Side-chain substitutions in a nanobody against a DUF3303 protein

The target was a DUF3303 domain-containing protein from Alphaproteobacteria.

Target sequence: MRMMMRFSIPVERGNEAFEDGTLGQVIQTVITETKAEAAYFMLEGGERTGYIFFDLEDVALLPKWNEIMFAALDAAIDVVPALTFDDLKRGLSS

Starting nanobody, numbered sequentially along the chain: QVQLVESGGGLVQVGGSLRLSCVVSGSVSRFGIMGWYRQAPGKRREMVADIIGDFPPKYAGSVKGRFTISRDNAKKTSYLQMNNVKPEDTGVYYCRLVDRRTYWGQGTQVTVSS

All structures and effects described here came from computation, not from experiment.

1. The first mutant carried Ile52→Leu in the nanobody's CDR2, where isoleucine rested against the target's helical residues Gln25, Thr29 and Ile68. Predicted stability was essentially unchanged, so the starting design remained the parent sequence, the best design so far. Leucine kept the contacts with Thr29 and Ile68, suggesting that a similar aliphatic group could fill this space.

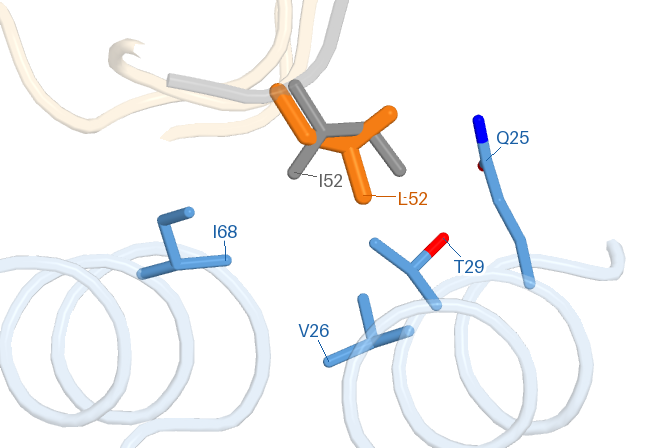
Ile52→Leu beside target Gln25, Val26, Thr29 and Ile68, with the old side chain gray, the new one orange and target residues blue. In every panel, a dashed line is a polar contact in that particular model; a bond that most other predictions lack is treated as absent in the text.

2. Next, Ile33→Tyr in CDR1 was paired with Arg101→Glu in CDR3. Ile33 had grazed target Thr22, Gln25, Val26 and Ala72, while Arg101 formed a salt bridge with target Glu16. The pair was predicted to destabilize the complex. No reliable structure emerged, but crowding by the ring and repulsion between the glutamates were both plausible.

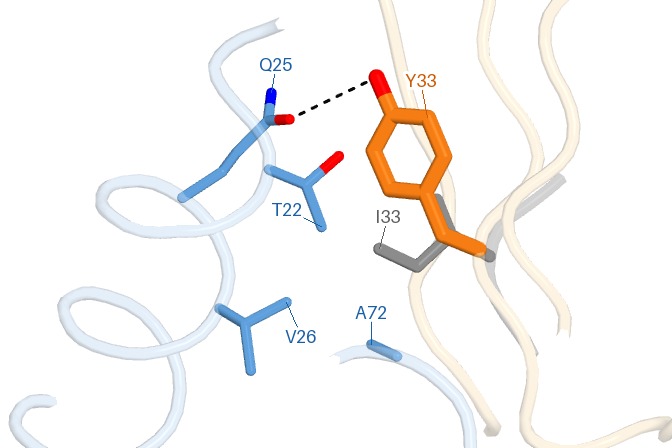
Ile33→Tyr among target Thr22, Gln25, Val26 and Ala72.

3. This mutant combined Ile52→Asp, Asp54→Asn and Asp99→Asn. Ile52 lay on target Gln25, Thr29 and Ile68, whereas the two aspartates only brushed target Lys64 and Ala71, respectively. Strong destabilization was predicted. The new contacts were uncertain, though burying a charge against nonpolar Ile68 could have been costly.

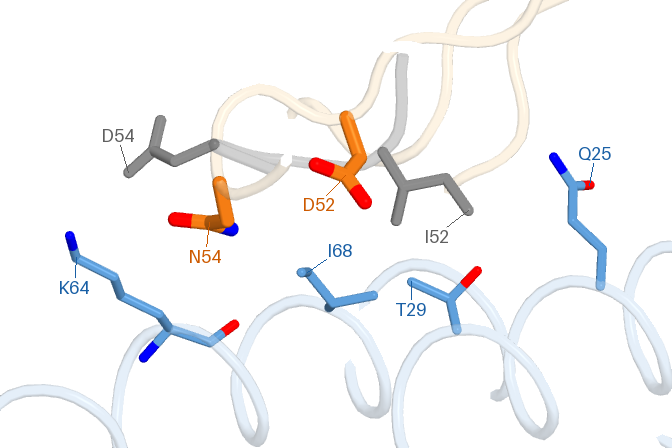
Ile52→Asp and Asp54→Asn, overlaid on the parent's pose, with target Gln25, Thr29, Lys64 and Ile68.

4. Ile52→Tyr changed the same contact, alongside Val98→His and Arg100→Tyr in CDR3. Val98 had sat against target Ala72, and the backbone of Arg100 hydrogen-bonded to target Arg13 and Ala71. Together they were predicted to destabilize the complex severely. The mutant could not be placed with confidence, and its rings may not have fitted against the helices.

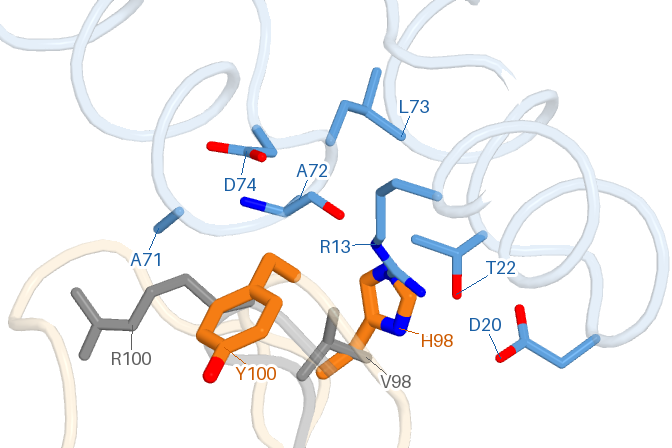
Val98→His and Arg100→Tyr, overlaid on the parent's pose, near target Arg13, Ala71, Ala72 and Asp74.

5. Gly32→Asn replaced a CDR1 residue at the edge of target Ala71, and Arg100→Glu altered the residue whose backbone bonded to target Arg13 and Ala71. The calculation indicated a destabilized complex. It gave no dependable geometry, leaving the cause open.

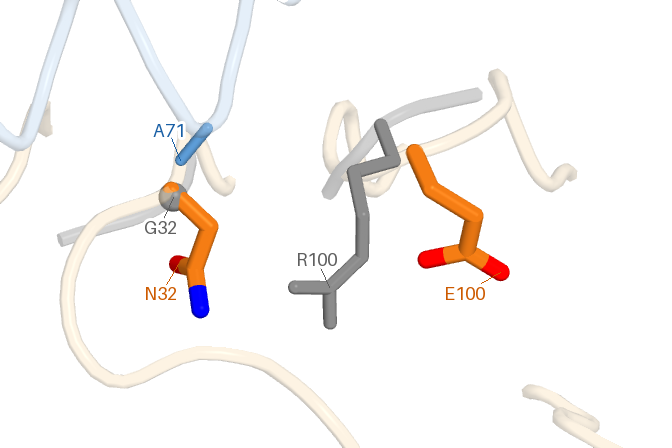
Arg100→Glu and Gly32→Asn, overlaid on the parent's pose, beside target Ala71.

6. Ser29→Glu, Ile52→Thr and Phe55→Tyr came together. On the target, Ser29 had skimmed Ala71, Ile52 met Gln25, Thr29 and Ile68, and Phe55 leaned on Thr29, Glu33, Trp65 and Ile68. This set was predicted to destabilize the complex. Its contacts were unresolved, but two new hydroxyl groups may have suited that largely nonpolar patch poorly.

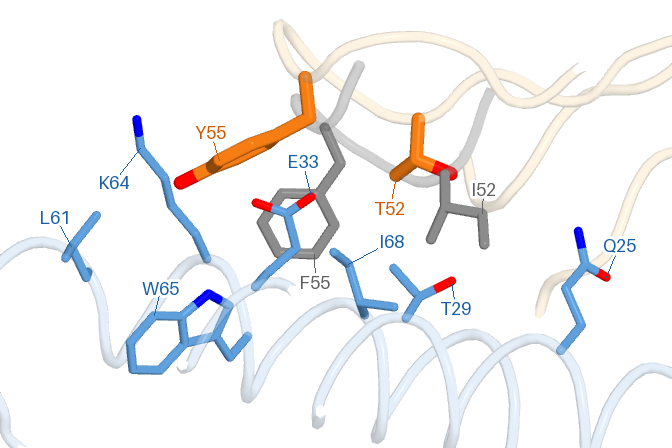
Phe55→Tyr and Ile52→Thr, overlaid on the parent's pose, with target Thr29, Glu33, Trp65 and Ile68.

7. Val98→Thr alone exchanged a methyl for a hydroxyl on the side chain facing target Ala72. Destabilization was predicted, with no trustworthy arrangement of the chains. The hydroxyl may have shed water without compensation in this particular sequence.

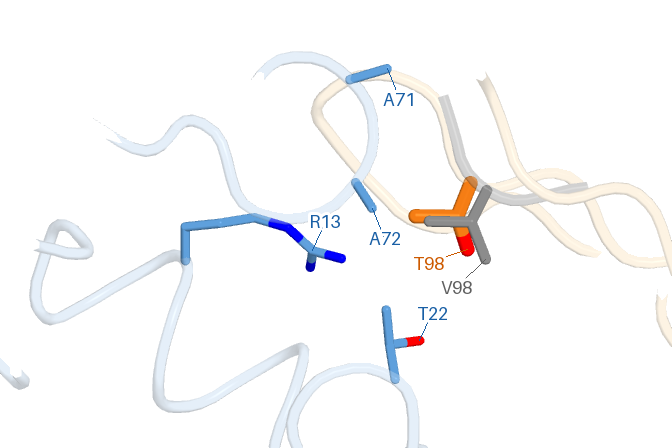
Val98→Thr with target Arg13, Thr22, Ala71 and Ala72.

8. Pro56→Ser and Thr102→Arg replaced a proline in marginal contact with target Glu33 and a threonine hydrogen-bonded to target Asp20. The modelled complex was about as stable as before, and the parent sequence stayed. Ser56 made no lasting contact, while Arg102 formed salt bridges with target Glu19 and Asp20. Exposed ion pairs often yield little, and nanobody Ile52's loss of target Ile68 may have offset any gains.

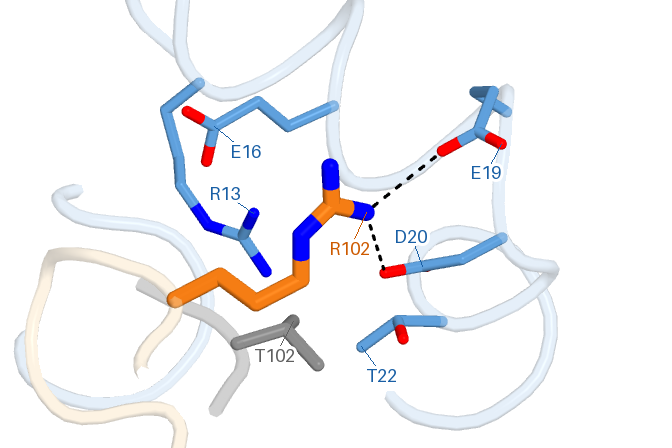
Thr102→Arg near target Glu16, Glu19 and Asp20.

9. Val98→Phe and Asp99→Asn changed neighbors that touched target Ala72 and, faintly, Ala71. They were predicted to destabilize the complex. Neither side chain could be located reliably, although phenylalanine may have been too large for the space beside Ala72.

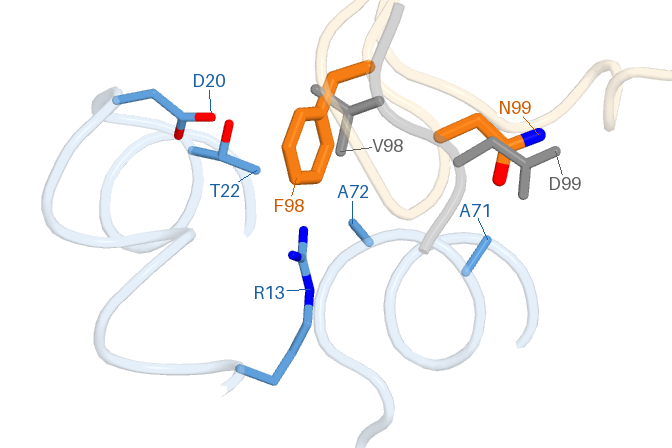
Val98→Phe and Asp99→Asn with target Thr22, Ala71 and Ala72.

10. Phe55→Leu replaced the CDR2 ring lying across target Thr29, Glu33, Trp65 and Ile68. The substitution was predicted to stabilize the complex and entered the parent sequence. Leucine retained Glu33 and Ile68, while nanobody Phe31 reached target Lys64 and nanobody Thr102 gained a hydrogen bond to target Arg13. The smaller side chain perhaps let the other loops settle better.

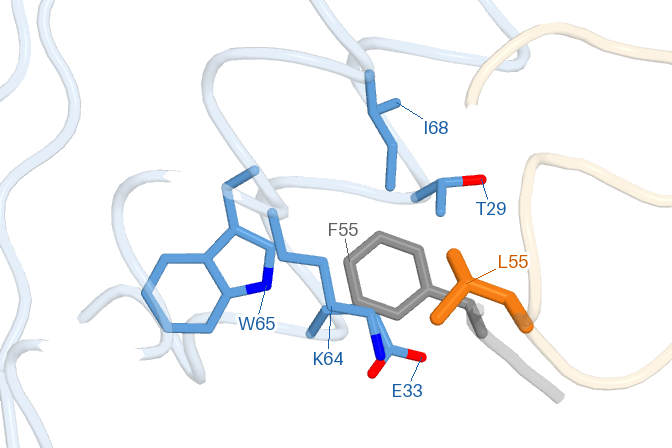
Phe55→Leu with target Thr29, Glu33, Lys64, Trp65 and Ile68.

11. Val98→Thr returned with Asp99→Tyr, at the positions resting on target Ala72 and grazing Ala71. Stabilization was predicted, and both were carried forward. Thr98 kept the Ala72 contact, Tyr99 lay against Ala71, and nanobody Thr102 bonded to target Thr22, although some contacts with target Lys64 and Ile68 were lost. Tyrosine's broad surface was a tempting explanation, given threonine's earlier result, but it was never tested alone and the parent sequence had since acquired Leu55.

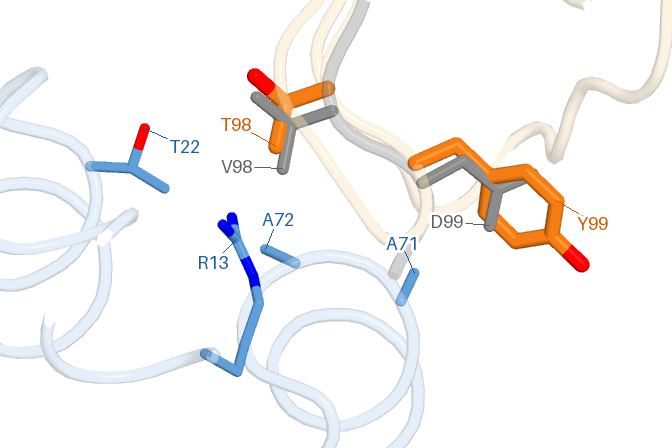
Val98→Thr and Asp99→Tyr with target Arg13, Thr22, Ala71 and Ala72.

12. Ile52→Asn put an amide where isoleucine now met target Gln25 and Ile68. By itself, it was predicted to destabilize the complex greatly. No credible structure resulted, but since similarly sized leucine had been tolerated, the position probably needed nonpolar character.

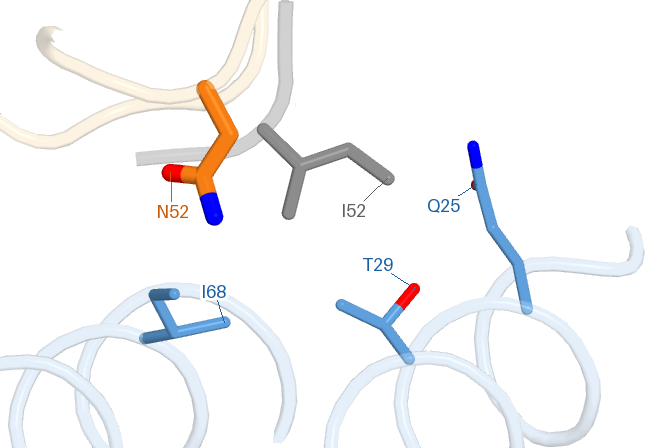
Ile52→Asn, overlaid on the parent's pose, with target Gln25, Thr29 and Ile68.

13. Gly32→Arg added a long side chain where glycine had just reached target Ala71. The prediction was a destabilized complex. Arginine found no steady partner, and the contacts gained elsewhere did not explain the result. Glycine's flexibility may have mattered, which would also fit the earlier asparagine mutant at this position.

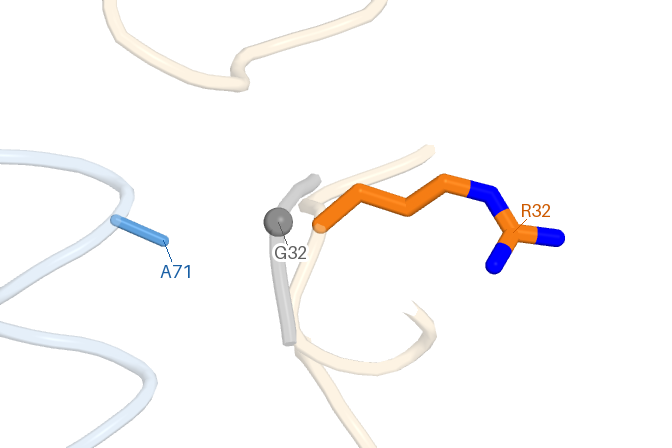
Gly32→Arg beside target Ala71.

14. Ile33→Met lengthened the side chain lightly touching target Thr22, Gln25, Val26 and Ala72. A large destabilization was predicted. Methionine made fuller contact with the first three, but nanobody Phe31, Tyr99 and Thr102 lost their contacts with target Glu67, Ala71 and Thr22, respectively, even as salt bridges appeared elsewhere. The longer chain may have acted as a wedge.

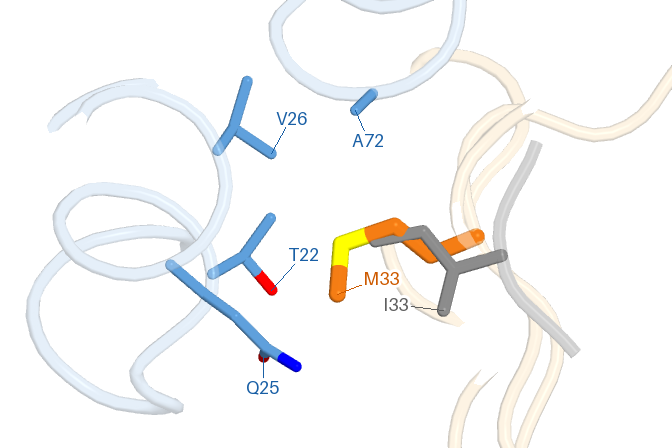
Ile33→Met among target Thr22, Gln25, Val26 and Ala72.

15. Ile33→Val shortened that same side chain, accompanied by Gly53→Asn and Arg96→Leu. Gly53 had brushed target Ile68, and Arg96 in CDR3 hydrogen-bonded to target Thr22 and Gln25. The combination was predicted to destabilize the complex. Val33 made only faint contact, Asn53 met Ile68 and Leu96 met Thr22, while nanobody Leu55 and Tyr99 came away from target Ile68 and Ala71. Asparagine may have displaced Leu55, though no substitution could be singled out.

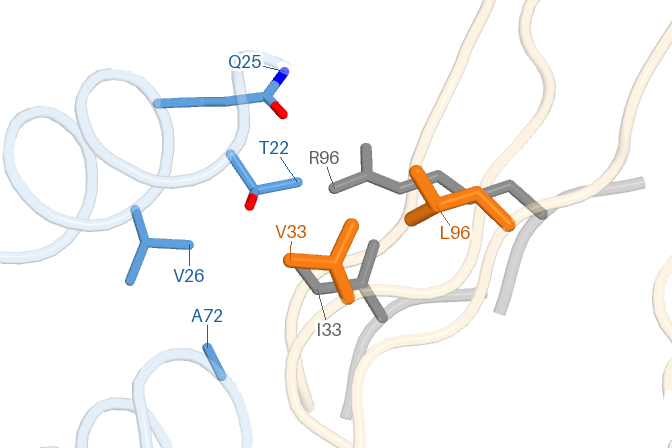
Ile33→Val and Arg96→Leu with target Thr22, Gln25, Val26 and Ala72.

16. Ile52→His and Tyr99→Arg replaced the isoleucine against target Gln25 and Ile68 and the tyrosine against target Ala71. The complex was computed to be sharply destabilized. The new contacts could not be established, but the result again fitted a need for an aliphatic residue at position 52.

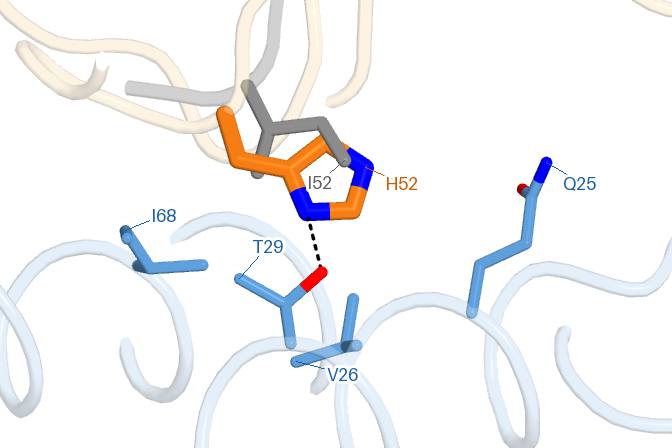
Ile52→His with target Gln25, Val26, Thr29 and Ile68.

17. Another mutant combined Asp50→Trp in CDR2 with Arg96→Leu and Arg101→Lys. On the target, Asp50 had hydrogen-bonded to Gln25, Arg96 to Thr22 and Gln25, and Arg101 had paired with Glu16. These substitutions were predicted to stabilize the complex, and all joined the parent sequence. Trp50 both bonded to and lay against Gln25, Leu96 contacted Thr22, and Lys101 scarcely reached the target. Nanobody Ile33 closed onto target Thr22 and Val26, and framework Tyr37 bonded to the backbone of target Asp20. Trading two charged residues for hydrophobic ones probably allowed a closer fit.

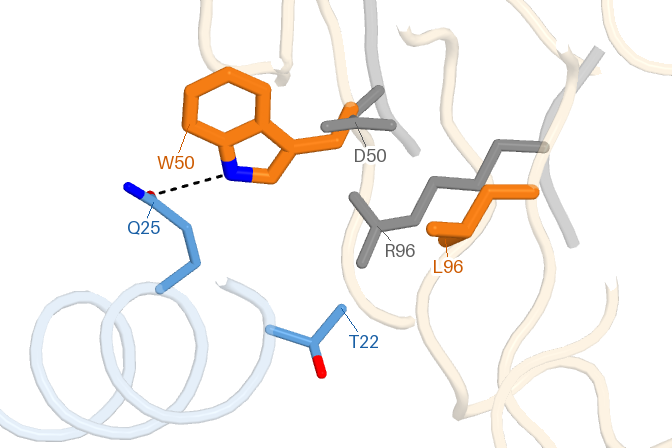
Arg96→Leu and Asp50→Trp with target Thr22 and Gln25.

18. Ser29→Met, Ile33→His and Trp50→Asn altered the residues skirting target Ala71, covering target Thr22 and Val26, and holding target Gln25, respectively. Severe destabilization was predicted. Met29 had no steady partner and His33 made only slight contact. Asn50 kept the hydrogen bond to Gln25 without the close packing, and nanobody Met47 lost Gln25 too. The likely cost was the combined loss of buried surface.

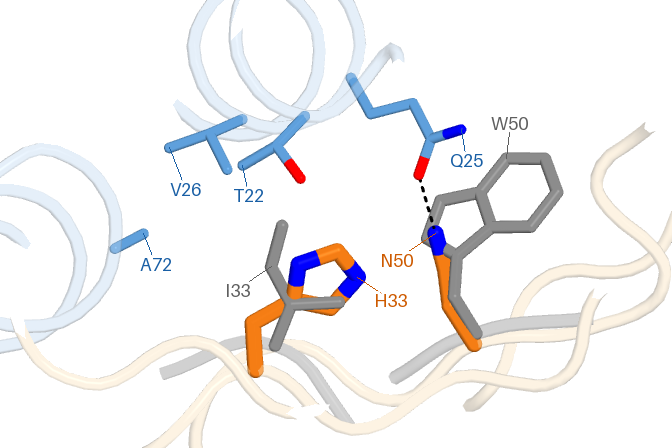
Ile33→His and Trp50→Asn with target Thr22, Gln25, Val26 and Ala72.

19. Leu96→Arg restored the original residue where leucine sat against target Thr22. This single substitution was predicted to destabilize the complex strongly. Arginine formed a salt bridge with target Asp20 and hydrogen bonds to its backbone and to Thr22. However, nanobody Ile33 lost target Thr22 and Val26, and framework Tyr37 lost its bond to Asp20. With Trp50 present, leucine apparently mattered because it let neighboring residues reach the target.

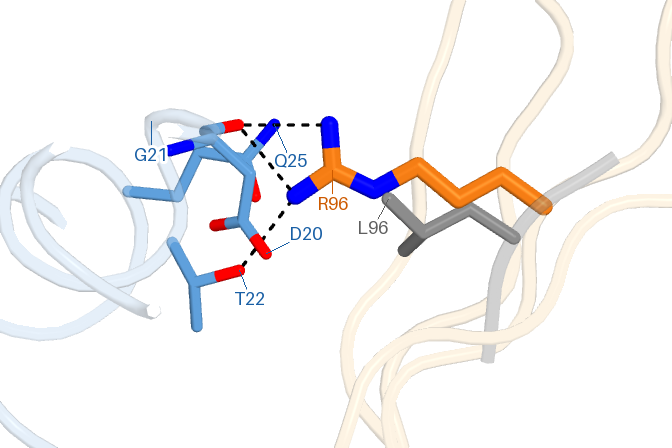
Leu96→Arg with target Asp20, Gly21, Thr22 and Gln25.

The best design overall was mutant 17, carrying Asp50→Trp, Phe55→Leu, Arg96→Leu, Val98→Thr, Asp99→Tyr and Arg101→Lys. It was predicted to form a far more stable complex than the starting nanobody, and its interface was modelled with moderate confidence.

Final sequence: QVQLVESGGGLVQVGGSLRLSCVVSGSVSRFGIMGWYRQAPGKRREMVAWIIGDLPPKYAGSVKGRFTISRDNAKKTSYLQMNNVKPEDTGVYYCLLTYRKTYWGQGTQVTVSS

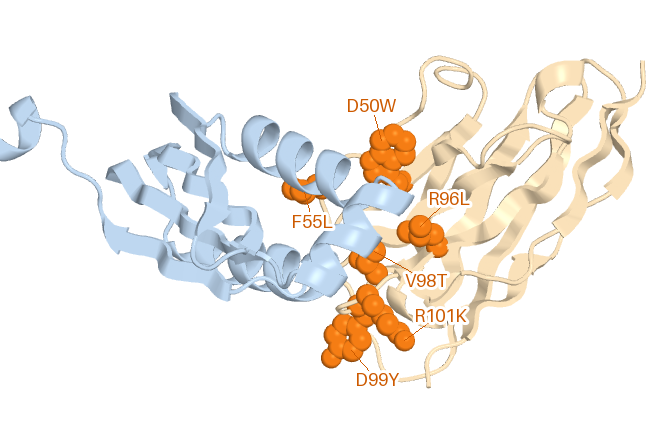
The whole final complex, with the target pale blue, the nanobody pale orange and side chains that differ from the start as orange spheres.

The predictions favored a closely fitted hydrophobic center. Nanobody Ile33, Trp50 and Leu96, helped by framework Met47, covered target Thr22, Gln25 and Val26. Against the neighboring patch around target Ile68, they favored isoleucine or leucine at nanobody position 52 and leucine over phenylalanine at 55, with Phe31 alongside and Asp54 pairing with target Lys64. In CDR3, Thr98 and Tyr99 covered target Ala72 and Ala71. Hydrogen bonds completed the site, from the backbone of nanobody Arg100 to target Ala71 and from nanobody Tyr37 and Thr102 to target Asp20. Single substitutions supported the choices at positions 33, 52, 55 and 96, whereas Trp50, Thr98, Tyr99 and Lys101 were favored only in combinations.

The predictions argued against a polar residue at nanobody position 52, a longer or bulkier one at 33, replacement of Gly32, and arginine at 96 once Trp50 was present. Extra salt bridges did not improve predicted stability when existing close contacts were lost with them.